Mutating a nanobody against an archaeal winged helix-turn-helix transcriptional regulator

The target was a winged helix-turn-helix transcriptional regulator from Archaea.

Target sequence: MKSHSVKRGENRDREILKYLAEQDWPVTTEMVAEKLGVSWNTAQTRLYKLMAEGKVRGRRVGRQNQWILSKNAKVDI

Starting nanobody: EVQLVESGGGLVQPGGSLRLSCAASGFTSNDAVMSWVRQAPGKGLEWVSYIIVEDGTINYADSVKGRFTISRDNSKNTLYLQMNSLRAEDTASYYCARYDLGEWDEPVWGQGTLVTVSS

This is the structural model for those sequences.
């Protein structure tokens, strides 16, 4: 059985992916944090996790990271 | 040319330990995230841990927290995963990945190393 914190994180991940799918342009970590109602650090942690899973891509622009859905959102290697 | 090469997988009994290595070469920037991701047979990818190369910030999935430790050799681009108190549910192919935060680069993946936890 998954812990409460794991279930909350998975729900946030789905919300991030939905939000990114709704945007026509890259989204900053700050925008994700605001959308989800979480801290910047929480949003960044989830975004790095999603990037590690191959579901999003990130790019640094100045002091900010920008994020989009991966066009190659395949889970198989 | 950029490459990631994993090693250290194998067969181990429950409660045992393994140390995985990921040798990175050809990378020129510290503006990156390195991670371990695993895939159990017939399942999707599950993130295990990451480290931010620039400042050493580490995070773990709840399922491995307290049992697994990610680290980097401070003199080399070598990533490690120390896996203790292994369980049957940790059986998976373990992949190292590196994500450079430059252009919209795709991640670089290693080939994977199989860990089997069985009696």
């Amino acid at each position: 059985m998954k812990s409460h914190s794991v279930k909350r994180g998975e729900n946030r991940d789905r919300e991030i992916l939905k939000y990114l799918a709704e945007q026509d342009w890259p989204v900053t970590t700050e925008m994700v944090a605001e959308k989800l109602g979480v801290s910047w650090n929480t949003a960044q942690t989830r975004l790095y996790k999603l990037m590690a899973e191959g579901k999003v891509r990130g790019r640094r622009v100045g002091r900010q990271n920008q994020w989009i859905l991966s066009k190659n959102a395949k889970v198989d290697i | 040319e950029v490459q990631l090469v994993e090693s250290g997988g194998g067969l181990v009994q429950p409660g045992g330990s393994l140390r995985l290595s990921c040798a990175a070469s050809g990378f020129t920037s510290n503006d990156a995230v390195m991670s371990w991701v695993r895939q159990a047979p017939g399942k999707g990818l599950e993130w295990v841990s990451y480290i931010i190369v620039e400042d050493g910030t580490i995070n773990y999935a709840d399922s491995v927290k307290g049992r697994f430790t990610i680290s980097r050799d401070n003199s080399k681009n070598t990533l490690y995963l120390q896996m203790n108190s292994l369980r049957a549910e940790d059986t998976a192919s373990y992949y190292c990945a590196r994500y450079d935060l430059g252009e919209w680069d795709e991640p670089v993946w290693g080939q994977g190393t199989l860990v089997t936890v069985s009696s």

All structures and changes in binding described here were predicted by computation, and none was measured in the laboratory.

1. Modeling suggested that, upon I52V/Y99N, the binder gained a great deal of affinity. In CDR2, the shorter V52 still rested against target Y48. In CDR3, Y99 had contacted target M51 and A52 and hydrogen-bonded to their backbone, whereas N99 kept only the packing against M51. Binder D31 also stopped packing against target R60. These losses did not explain the gain, and neither mutation could be credited alone. The candidate became the parent.

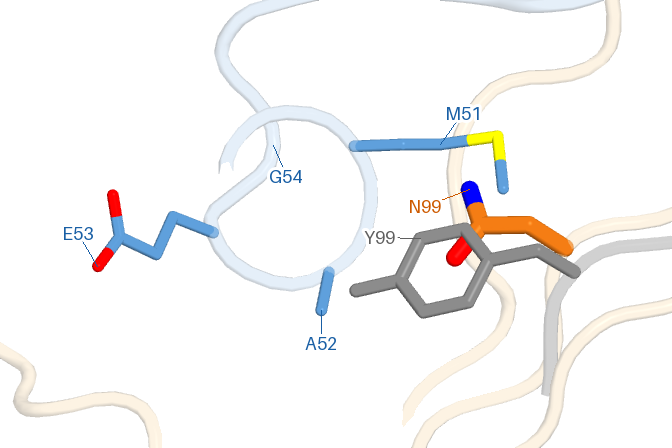
Y99N is shown with the old side chain in gray, the new one in orange, and target M51, A52, E53 and G54 in blue. Dashes in these pictures mark polar contacts in a single prediction; a bond that most other predictions lack is treated as absent in the text.

2. The binder was changed by N99L/L101I, and severe impairment of binding was predicted. In the parent, N99 met target M51, while L101 lay against target M51, G58 and R59 and formed a main-chain hydrogen bond with R60. The candidate could not be placed reliably on the target, leaving its contacts and the share of each mutation unknown. The parent was retained.

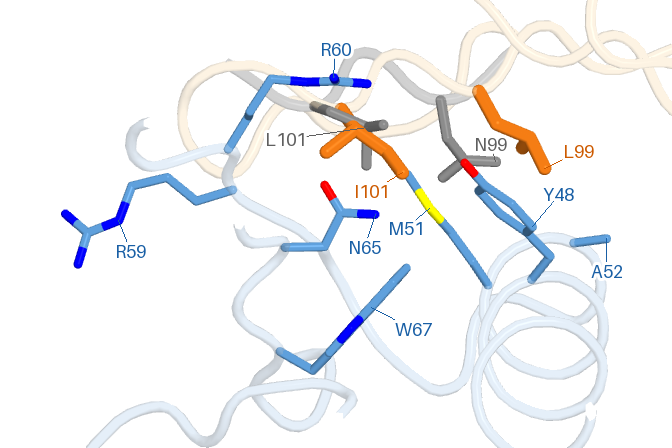
N99L/L101I is shown with target Y48, M51, A52, R59, R60, N65 and W67.

3. With S35A, predicted affinity stayed about where it was. Serine and alanine at this CDR1 position both only grazed target A52, suggesting that the hydroxyl contributed little. The mutation was not kept.

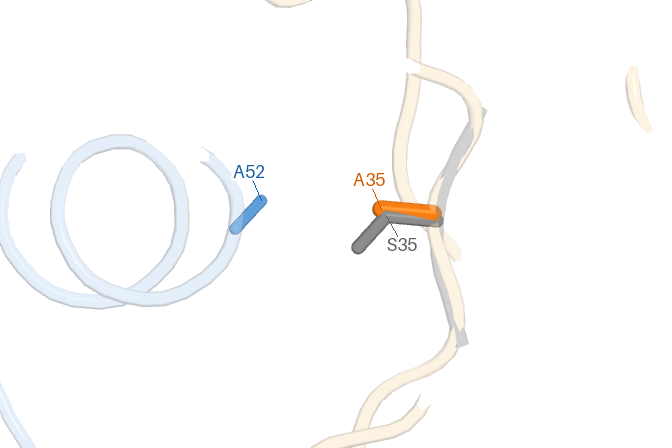
S35A is shown beside target A52.

4. Carrying V52Y, the binder was predicted to bind worse than the parent. Y52 gave up valine's contact with target Y48 and hydrogen-bonded to target R60. Binder D31 also met R60, and binder Y50 and N59 engaged target T45. These additions apparently did not make up for losing a compact aliphatic group against the Y48 ring, and V52 stayed.

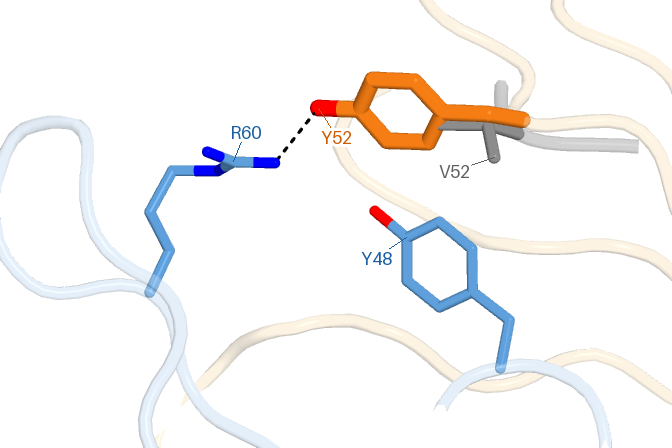
V52Y is shown with target Y48 and R60.

5. Modeling suggested that, upon S35T/D100Y, the binder lost much of its affinity. Binder S35 and D100 had made only marginal contact with target A52 and G58, respectively, and the candidate had no dependable binding arrangement. Both mutations added bulk, but the old contacts did not account for so large a loss. Neither was kept.

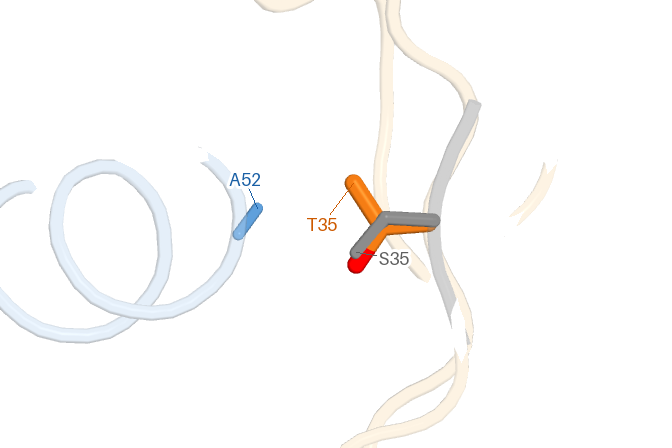
S35T is shown beside target A52.

6. The binder was changed by D105Q, with essentially no net effect on predicted binding. Both side chains merely skirted target R57, and binder L101 lost its packing against target R59. The negative charge at this CDR3 position therefore seemed dispensable, despite the nearby arginine. The parent was unchanged.

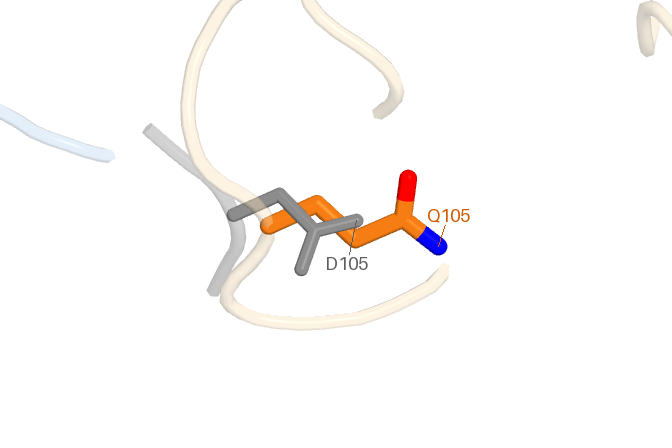
D105Q is shown with no target residue near enough to be drawn.

7. With L101E, computed affinity fell sharply. Leucine had covered target M51, G58 and R59 while its backbone bonded to R60, but glutamate yielded no reliable complex. Although the neighboring target arginines might seem to invite an acid, the cost of stripping water from a carboxylate beside methionine probably outweighed any attraction. L101 was retained.

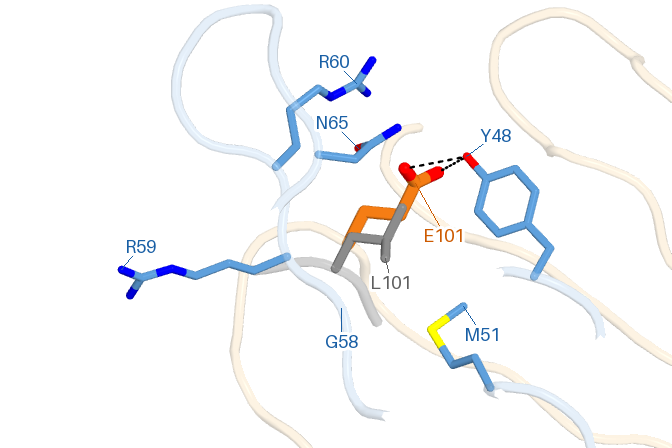
L101E is shown with target Y48, M51, G58, R59, R60 and N65.

8. Carrying G102P/D105R, the binder was expected to bind far worse than the parent. The two positions remained at the fringes of target R59 and R57, respectively. Binder L101 lost its packing against target R59, while binder D31 gained contact with target R60 and binder N59 hydrogen-bonded to target T45. These shifts explained little. Proline may have strained the loop, or arginine may have been repelled by the basic target strand. The pair was discarded.

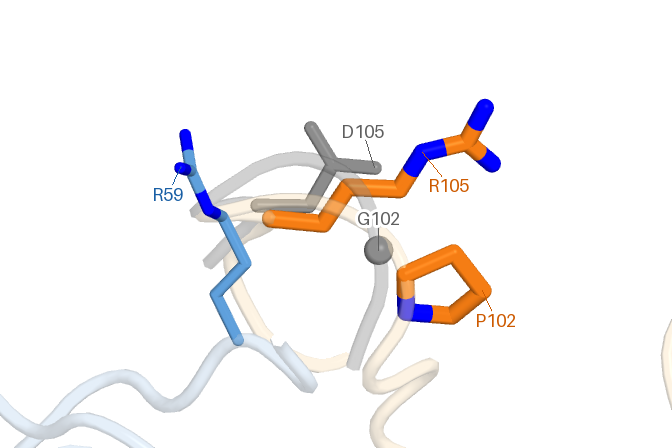
G102P/D105R is shown with target R59.

9. Modeling suggested that, upon W104Q, the binder lost affinity. The CDR3 tryptophan had nestled among target P26, R57, G58, R59, Q66, W67 and I68, with a backbone hydrogen bond to R57. Glutamine made no persistent contact, although binder D31 and N59 now lay against target R60 and T45, respectively. A flexible polar side chain was evidently a poor substitute for a broad ring on these strands, and the parent stood.

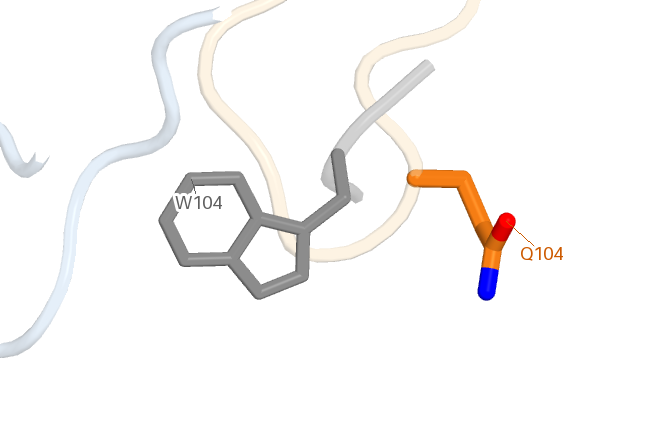
W104Q is shown with the old binder laid onto the new pose and no target residue near enough to be drawn.

10. The binder was changed by W104F, and enhanced binding was predicted. Phenylalanine reached the same target residues as tryptophan, with a main-chain hydrogen bond to target G58, while binder L101 ceased to pack against target R59. The smaller ring may have preserved the nonpolar contact while letting the CDR3 backbone settle better along the target strand. This candidate became the parent.

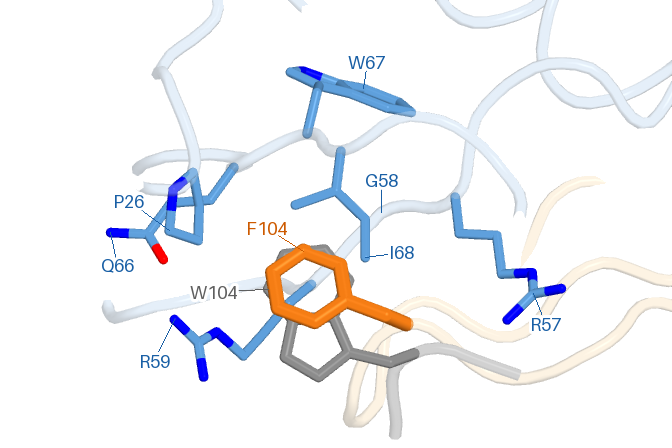
W104F is shown with target P26, R57, G58, R59, Q66, W67 and I68.

11. With V52I/D105A, predicted affinity fell. Isoleucine met target Y48 as valine had, and alanine, like aspartate, only brushed target R57 and G58, so the contacts offered no explanation. The earlier tolerance of D105Q cast some suspicion on the extra bulk of I52, but the mutations were not separated. Neither was carried forward.

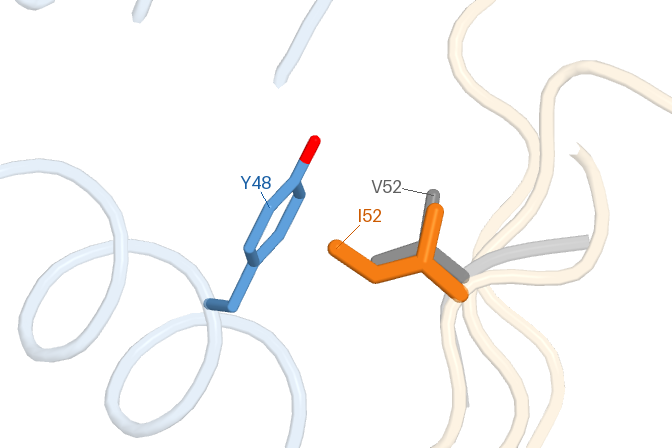
V52I is shown beside target Y48.

12. Carrying L101Q, the binder bound worse than the parent in the model. Leucine had lain against target M51, G58 and W67. Glutamine kept M51, G58 and the main-chain bond to target R60, exchanged W67 for R59, and hydrogen-bonded to target N65. Binder W47 also gained contact with target A52. The new polar bond probably did not repay the loss of leucine's hydrophobic fit, and L101 stayed.

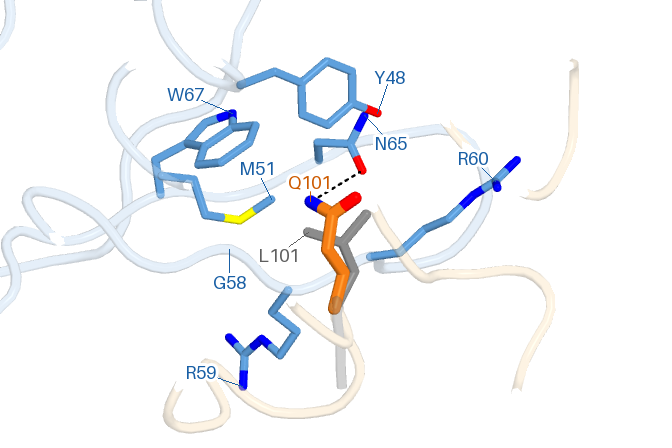
L101Q is shown with target Y48, M51, G58, R59, R60, N65 and W67.

13. Modeling suggested that, upon L101T, the binder lost affinity. Threonine preserved the contacts with target M51 and G58 and the main-chain bond to R60, but did not reach W67. Binder F104 also lost its main-chain bond to target G58, suggesting that leucine helped seat the neighboring stretch of CDR3. The parent was retained.

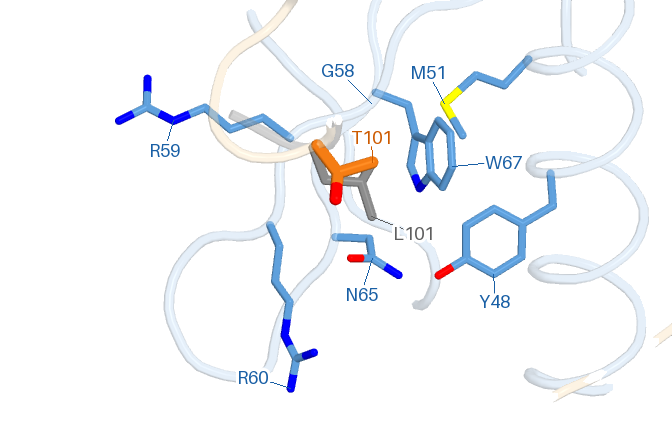
L101T is shown with target Y48, M51, G58, R59, R60, N65 and W67.

14. The binder was changed by G102A, and predicted binding was much the same. Glycine had lightly touched target G58, R59 and R60, and alanine grazed only the first two. The loop apparently did not need glycine's full flexibility, but the mutation was not adopted.

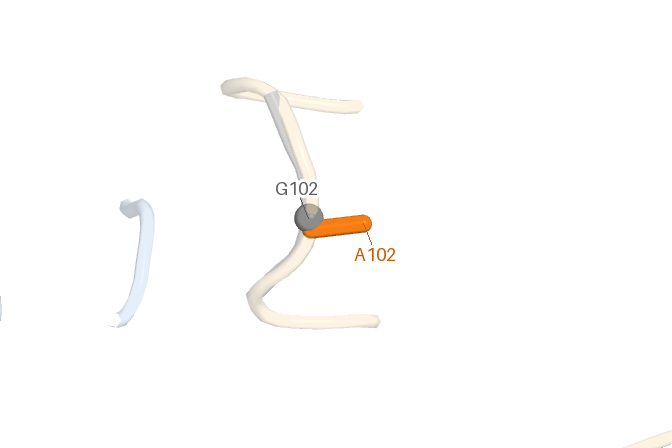
G102A is shown with no target residue near enough to be drawn.

15. With G102V, computed affinity remained near that of the parent. Valine made only glancing contact with target G58 and R59, while binder L101 regained its packing against R59. The position seemed to have room for a branched side chain but little surface to reward it. G102 was kept.

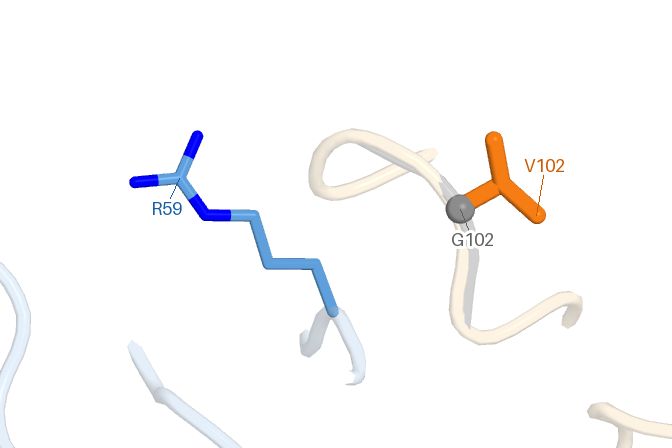
G102V is shown beside target R59.

16. Carrying E106P, the binder was predicted to bind better than the parent. Glutamate had lain against target R57 and formed a salt bridge with it, whereas proline scarcely reached target R57 and D76. Direct contacts thus did not explain the gain. Because proline restricts backbone rotation, it may have held CDR3 in a shape suited to the target strand. The candidate became the parent.

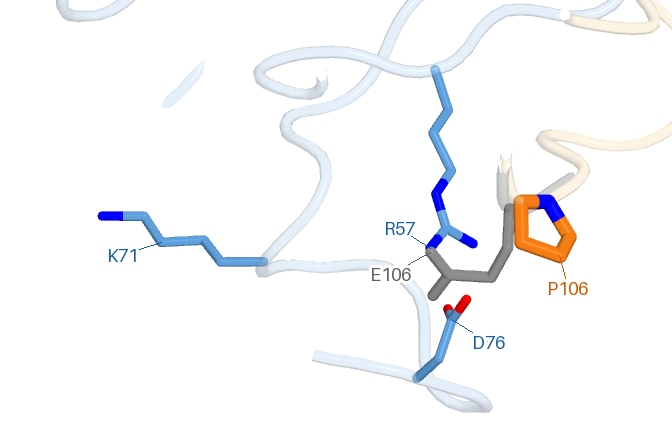
E106P is shown with target R57, K71 and D76.

17. Modeling suggested that, upon P106S/P107A, the binder lost affinity. Both prolines had grazed target R57, and neither replacement held a lasting contact. Binder F104 lost its backbone hydrogen bonds to target R57 and G58, and binder E103 its salt bridge to target R59. New contacts from binder W47, N59 and D105 to target E53, T45 and R57, respectively, did not compensate. One or both prolines probably braced the loop, and both were retained.

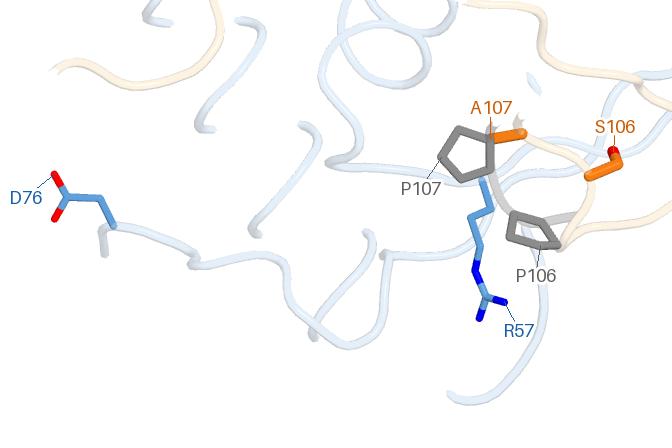
P106S/P107A is shown with target R57 and D76.

18. The binder was changed by S35W/F104E, and the predicted result was a large impairment. No trustworthy complex emerged. Glutamate removed the ring that had fitted among target P26, R57 to R59 and Q66 to I68, while tryptophan added bulk where serine had just reached target A52. The result with W104Q made the missing ring a plausible cause, though S35W could also have contributed. The parent stood.

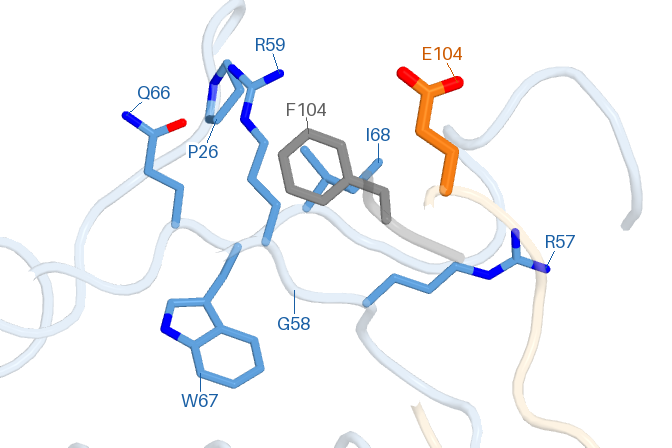
F104E is shown laid onto the earlier design's pose, with target P26, R57, G58, R59, Q66, W67 and I68.

19. With V33L, predicted affinity stayed roughly level. Leucine at this CDR1 position kept valine's contacts with target Y48 and M51 and added A52, while binder P106 settled against target R57. The target helix seemed to accept either aliphatic side chain without rewarding the extra contact, and V33 was kept.

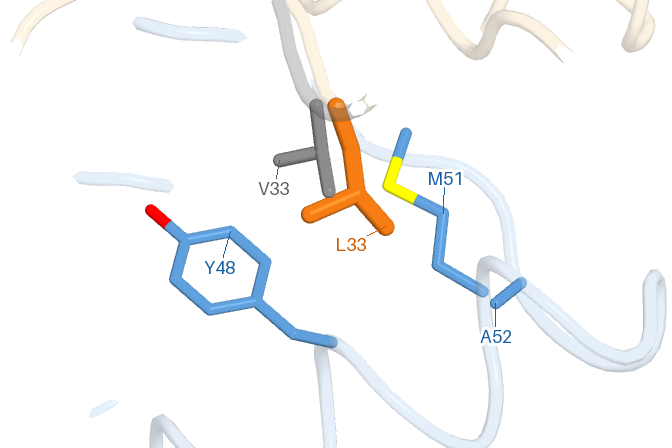
V33L is shown with target Y48, M51 and A52.

The best design overall carried I52V/Y99N/W104F/E106P and was predicted to bind far better than the starting nanobody, with a confidently modeled interface.

Final sequence: EVQLVESGGGLVQPGGSLRLSCAASGFTSNDAVMSWVRQAPGKGLEWVSYIVVEDGTINYADSVKGRFTISRDNSKNTLYLQMNSLRAEDTASYYCARNDLGEFDPPVWGQGTLVTVSS

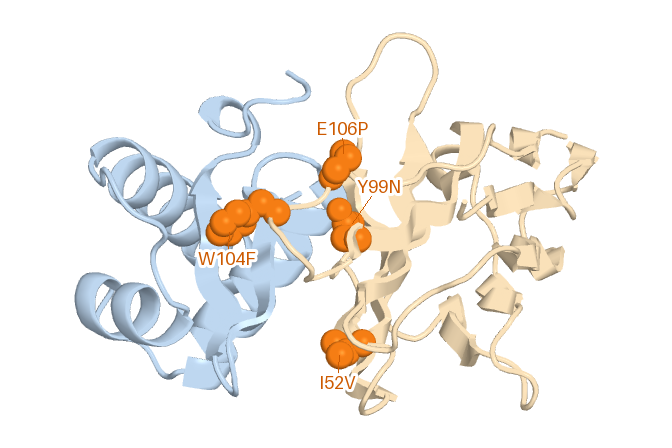
The whole final complex is shown with the target in pale blue, the binder in pale orange, and side chains that differ from the start as orange spheres.

Taken together, the predictions favored a binder whose CDR3 lay along the target strand from R57 to R60, held by main-chain hydrogen bonds and two hydrophobic anchors. Binder position 104 called for an aromatic ring, with phenylalanine preferred to tryptophan, and position 101 for leucine against target M51 and W67. Proline was preferred at 106, even at the cost of a salt bridge.

On the target helix, the favored design placed binder V33, Y50 and V52 against target Y48, binder V33 and N99 against target M51, and framework V37 and W47 against target A52. The smaller V52 and N99 were favored as a pair. Binder E54 and E103 formed salt bridges with target R60 and R59, respectively, although neither was tested by mutation.

The predictions argued against polar or charged residues at binder positions 101 and 104, tyrosine at 52, and replacing both prolines at 106 and 107. N99L/L101I, S35T/D100Y and G102P/D105R were strongly disfavored as pairs, whereas modest single mutations at 33, 35, 102 and 105 made little difference.